# Designing a minibinder against RecX

The binding site on the regulatory protein RecX, from Eubacteriales, poses a mixed chemical problem. Leucines and a methionine offer greasy surface across helices and loops, but acidic and basic side chains lie among them. A partner has to cover the nonpolar parts without burying charges unpaired or bringing like charges together.

The starting point was a 64-residue minibinder, and each variant was made from the running best and compared with it. All structures and effects on binding described here were computed, not measured.

Target sequence: MLFEEEDKTYRRALDKAMEYLSLRDHSSGELYDKVRKKVEDDHAAAAAVARCVELGLINDEAFARHRAKYLLARHKSPAQIRAHLAEKGVDRQIAAQVLEELFEEESPADAVYQLLCRSYGRKLAAGKRQNVIAAMARRGFSMGHIREALARWEEENPTEEEQPDWEPEF

Starting binder sequence: MFSEEELEEAGLYLELIKYIIKKNTPEAEFLIASKIQYLRENYPPELAQIVIDEAEAFRRKVRQ

## 1. F to L at position 30

In the binder's second helix, F30 rested against the target's H66 and was replaced by leucine. Predicted binding was essentially unchanged, and the starting design remained the running best. The smaller L30 made no lasting contact with the target, which suggested that the packing against H66 contributed little by itself.

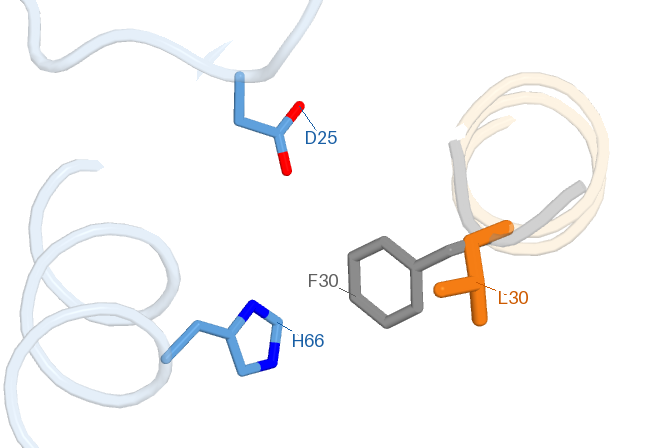
F to L at position 30 near the target's D25 and H66, with the old side chain in gray, the new one in orange and target residues in blue. In every panel, a dashed line is a polar contact in that particular model; the text counts only contacts that most of the models share.

## 2. K to Q at position 35

Binder K35, also in the second helix, formed a salt bridge with the target's D25 and a hydrogen bond to the backbone of target L57. With glutamine there, the variant was expected to be a much weaker binder and was dropped. The model could not place it reliably on RecX. Glutamine is shorter and uncharged, so losing the pairing with D25 was a plausible cause.

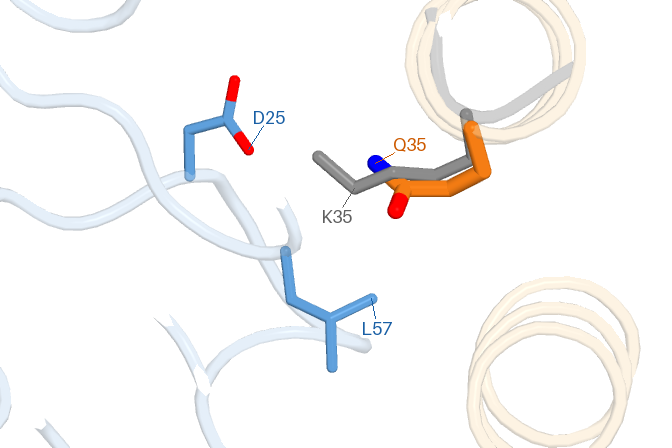
K to Q at position 35, laid onto the earlier design's pose, with the target's D25 and L57.

## 3. I to N at position 20

This substitution put asparagine in place of I20, which lay in the binder's first helix against the target's S22. By the model, the variant was far less likely to bind, and it was not kept. No dependable bound structure emerged. Asparagine is polar and a poor helix former, so it may have disturbed both the nonpolar packing and the helix presenting it.

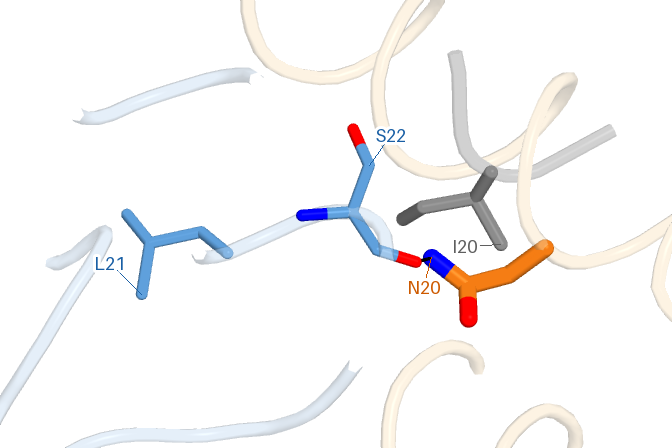
I to N at position 20, with the target's L21 and S22.

## 4. K to R at position 35 and Y to F at position 38

Two second-helix residues changed together: K35, the partner of target D25 and the L57 backbone, and Y38, which lay over target L55 and G56. The pair was predicted to diminish binding sharply and was discarded. Its position on the target was uncertain. Arginine keeps the charge but has a broader tip that might not fit where lysine did, while phenylalanine lacks tyrosine's hydroxyl. This variant alone could not separate the two effects.

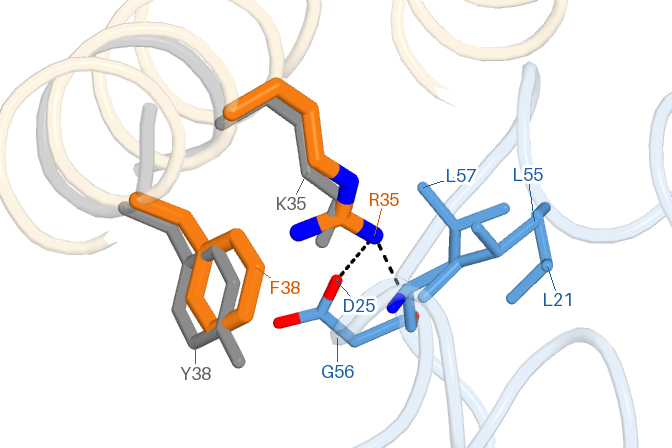
K to R at position 35 and Y to F at position 38, with the target's L21, D25, L55, G56 and L57.

## 5. L to F at position 12 and E to I at position 15

In the first helix, binder L12 touched the target's L14, M18 and L55, while binder E15 sat close to the like-charged target D15. The doubly substituted variant was expected to be a weaker binder, so the running best stood. F12 reached the same three residues, and I15 leaned on target M18 with the repulsion gone. These contacts did not explain the loss, although a rigid ring or a branched side chain could have fitted the helix face less well.

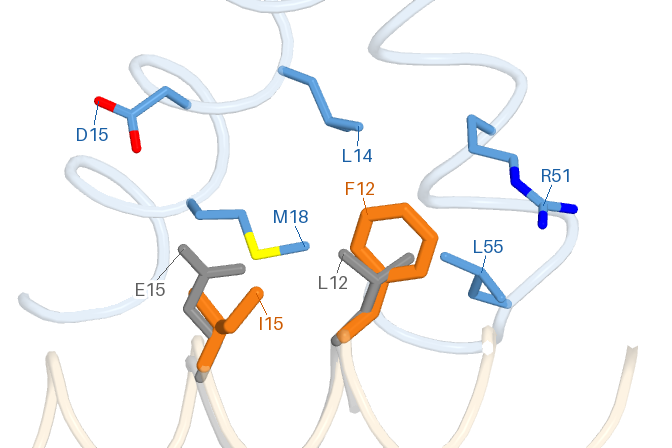
L to F at position 12 and E to I at position 15, with the target's L14, D15, M18, R51 and L55.

## 6. Y to T at position 19 and E to I at position 27

Binder Y19 stretched from the first helix across target M18, E19 and S22. Binder E27, in the second helix, only grazed target L23, R24 and D25. The model judged the variant with threonine and isoleucine much less likely to bind, and neither substitution was retained. It yielded no trustworthy complex. Threonine may have been too short to cover the surface that Y19 had reached, but the change at 27 could also have contributed.

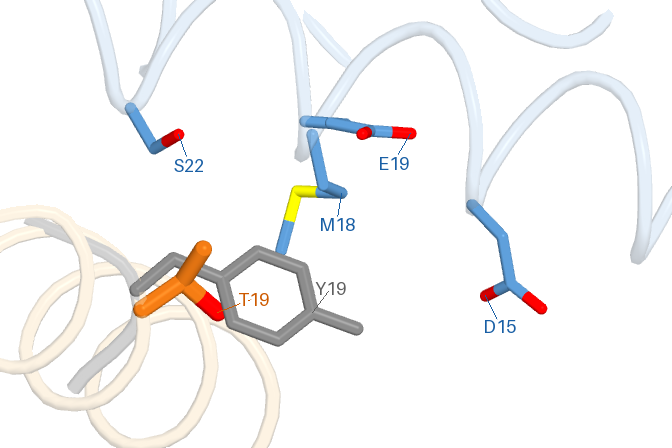
Y to T at position 19, with the target's D15, M18, E19 and S22.

## 7. E to P at position 9 and K to F at position 23

Both positions lay in the first helix, with binder E9 against target L55 and binder K23 against target L23. Together the substitutions were predicted to diminish binding greatly, and they were set aside. The model found no convincing way to dock the variant. Proline cannot donate a backbone hydrogen bond and may have distorted the helix, while phenylalanine removed a positive charge near acidic target residues. Either could have mattered.

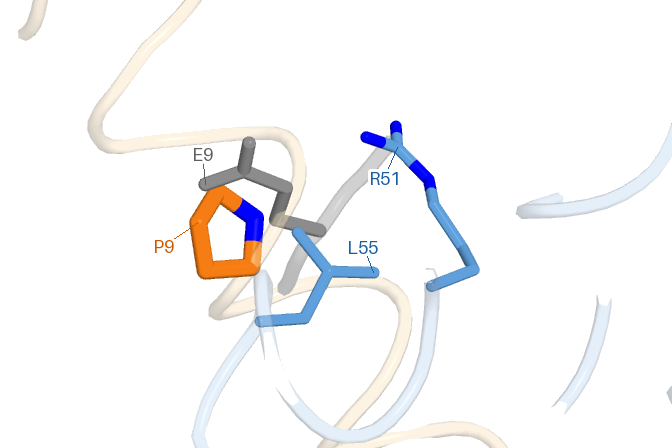
E to P at position 9, with the target's R51 and L55.

## 8. E to R at position 9

Here the charge of binder E9, which contacted target L55, was reversed. A weaker binder was expected, and the starting design stayed in place. R9 still touched L55, and binder E5 gained a salt bridge with target R51. However, binder Y13 lost its hydrogen bond to the L55 backbone, and binder Y19 lost contact with target E19. A positive charge near R51 may have nudged the helix out of its preferred position.

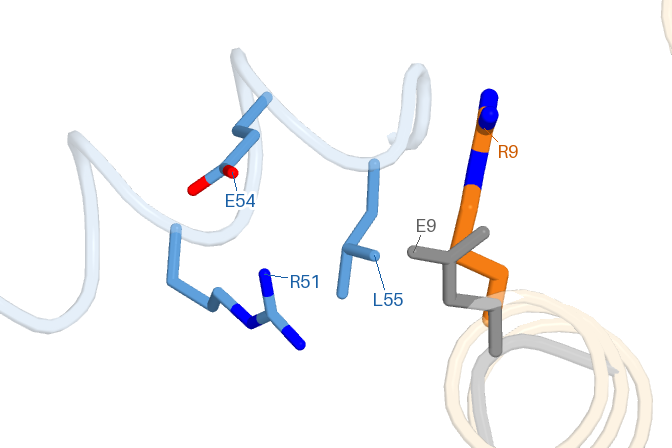
E to R at position 9, with the target's R51, E54 and L55.

## 9. F to Y at position 30

This substitution added a hydroxyl to the binder ring that lay against target H66. It was predicted to boost binding, and the variant became the running best. Y30 kept the H66 contact and formed a hydrogen bond to target D25, although binder K35 lost its bond to the target L57 backbone. Since leucine here had made little difference, the gain probably came from the ring holding a donor within reach of the aspartate.

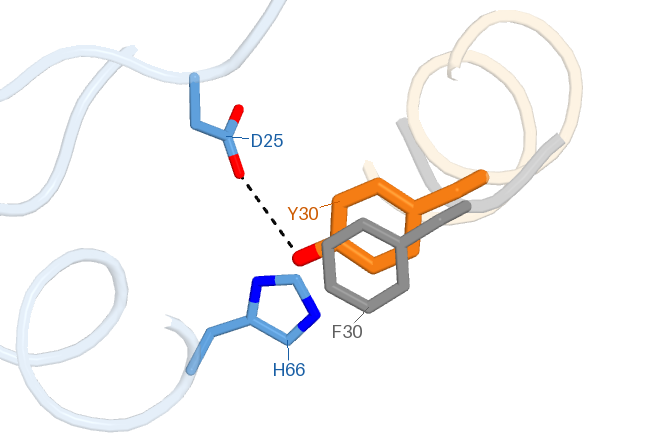
F to Y at position 30, with the target's D25 and H66.

## 10. K to F at position 23 and Y to I at position 38

On the design now carrying Y30, binder K23 touched target L23, and binder Y38 covered target L55 and G56. After both were replaced, the variant was far less likely to bind, by the model, and was abandoned. F23 spread over target E19, S22 and L23, but I38 hardly reached L55 and G56. The cost may have come from uncovering that patch, from setting a nonpolar ring beside a glutamate, or from both.

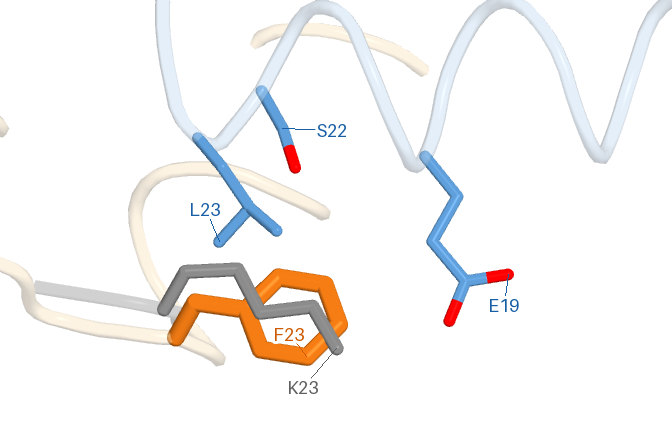
K to F at position 23, with the target's E19, S22 and L23.

## 11. Y to F at position 13 and E to Y at position 27

Binder Y13, in the first helix, nestled against target L55 and L57 and donated a hydrogen bond to the L55 backbone. Binder E27 just brushed target L23. The combined change was expected to give a much weaker binder and was not adopted. F13 kept the packing without the hydrogen bond, and Y27 found no stable partner. Elsewhere, binder L16 reached target L57 and binder K35 regained its backbone bond. The missing hydroxyl was a likely cause, though it was not tested alone.

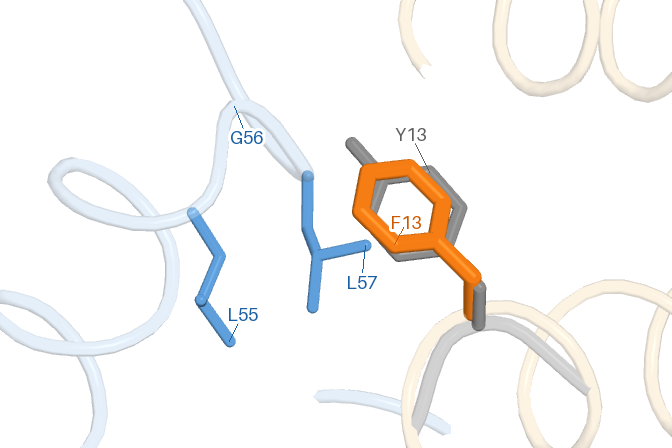
Y to F at position 13, with the target's L55, G56 and L57.

## 12. L to F at position 16 and Y to Q at position 19

Binder L16 sat in the middle of the site on target M18, L21 and S22, and binder Y19 also touched M18. A large drop in binding was predicted for the pair, leaving the running best unchanged. F16 added contact with target L57, while Q19 only skimmed the surface. Binder Y13 and Y30 both lost their hydrogen bonds to the target. The larger ring may have wedged the binder out of position, or the loss of packing at 19 may have loosened it.

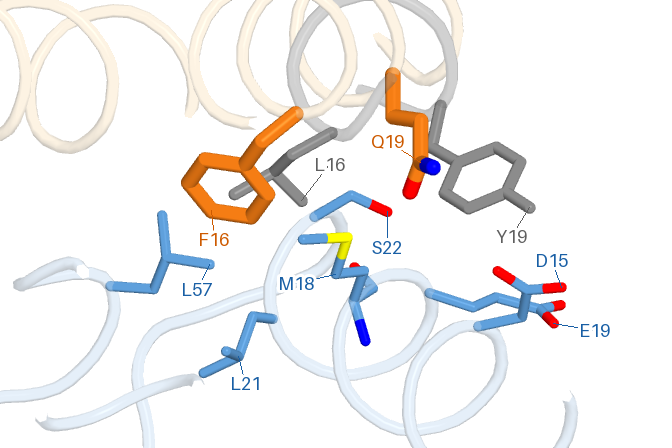
L to F at position 16 and Y to Q at position 19, with the target's D15, M18, E19, L21, S22 and L57.

## 13. Y to W at position 13 and I to R at position 20

Larger side chains replaced binder Y13, which bonded to the target L55 backbone and touched L55 and L57, and binder I20, which met target S22. The model rated this variant much less likely to bind, and it went no further. No reliable binding geometry was found. Tryptophan could not place a donor where tyrosine did, and arginine put a charge at a nonpolar position, so either might have been responsible.

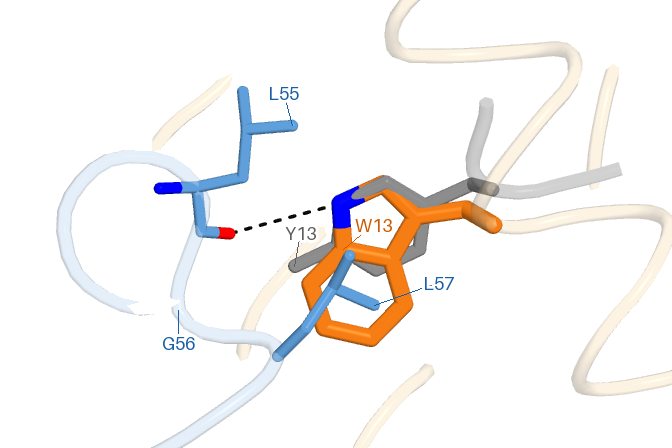
Y to W at position 13, with the target's L55, G56 and L57.

## 14. N to D at position 24

Binder N24, in the loop between the helices, had no persistent contact with the target. Aspartate left predicted binding about the same and was not carried forward. D24 also stayed clear of RecX, which probably explained why the added charge was tolerated.

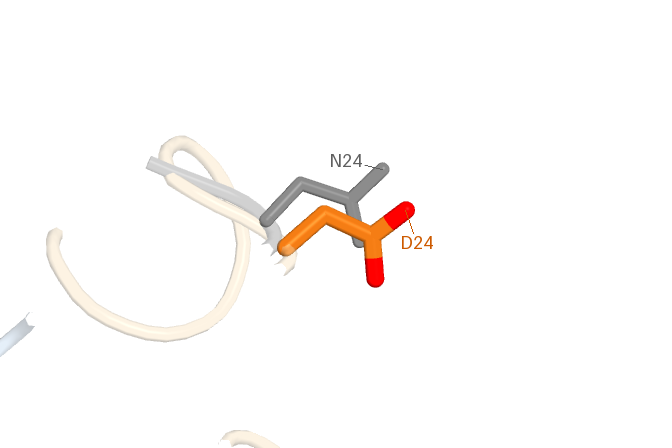
N to D at position 24, with no target residue close enough to be drawn.

## 15. E to Y at position 15 and Y to K at position 19

In the running best, binder E15 formed a salt bridge with target R11 and touched target M18, but remained near the like-charged target D15. Binder Y19 also rested on M18. The variant was expected to be a stronger binder and became the new running best. Y15 formed a hydrogen bond to target D15, K19 formed a salt bridge with target E19, and both kept contact with M18. Giving the two acids complementary partners apparently outweighed losing the R11 bridge, though the credit could not be divided between the substitutions.

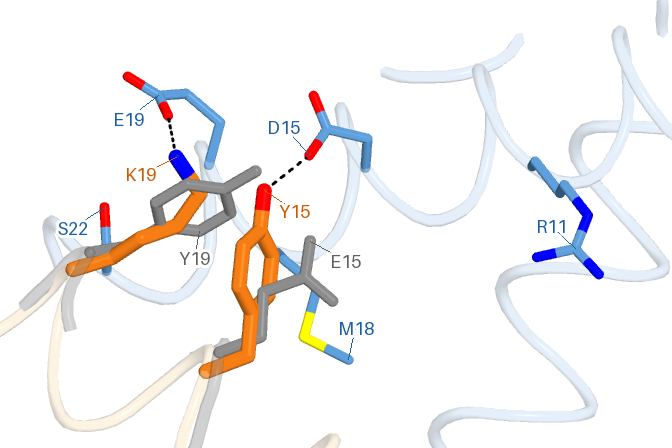
E to Y at position 15 and Y to K at position 19, with the target's R11, D15, M18, E19 and S22.

## 16. Y to F at position 38

Binder Y38, lying over target L55 and G56, lost its hydroxyl in this variant. The substitution was predicted neither to boost nor to diminish binding appreciably, and tyrosine was retained. F38 made the same contacts, so the ring seemed to do the work. This pointed to arginine at 35 as the likelier problem in variant 4, although the background had since changed.

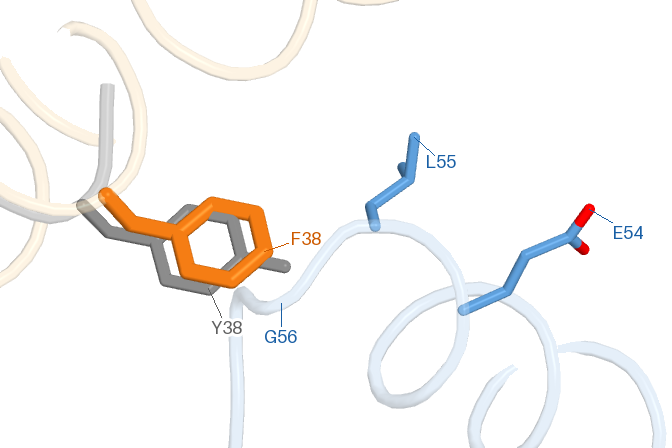
Y to F at position 38, with the target's E54, L55 and G56.

## The final design and what RecX favored

The best design overall was variant 15, which carried F to Y at position 30, E to Y at position 15 and Y to K at position 19. It had a confidently modelled interface and was expected to be a much stronger binder than the start.

Final binder sequence: MFSEEELEEAGLYLYLIKKIIKKNTPEAEYLIASKIQYLRENYPPELAQIVIDEAEAFRRKVRQ

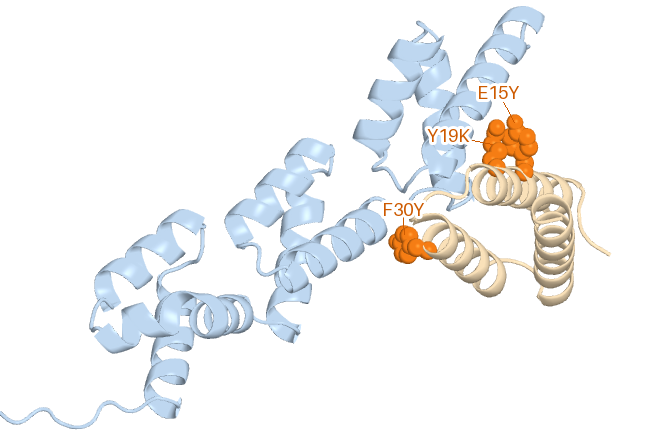
The whole final complex, with the target in pale blue, the binder in pale orange and the side chains that differ from the start as orange spheres.

The predictions favored nonpolar packing bordered by partners for the target's charges. Binder L12, L16 and I20 covered the stretch from target M18 to S22, while rings at binder positions 13 and 38 covered the region from target L55 to L57. Tyrosine was preferred at 13, where it bonded to the target backbone, whereas phenylalanine served equally well at 38.

The target's acids were best met by donors or positive charges with enough reach: binder Y15 for D15, binder K19 and K23 for E19, and binder Y30 and K35 for D25. Target R51 paired with binder E9.

The predictions argued against glutamine, and probably arginine, at 35, a positive charge at 9, and asparagine at 20. On the less certain evidence of paired substitutions, they also disfavored phenylalanine at 12, 16 or 23, threonine or glutamine at 19, replacing Y13 or E27, losing the ring at 38, arginine at 20, and proline in the first helix.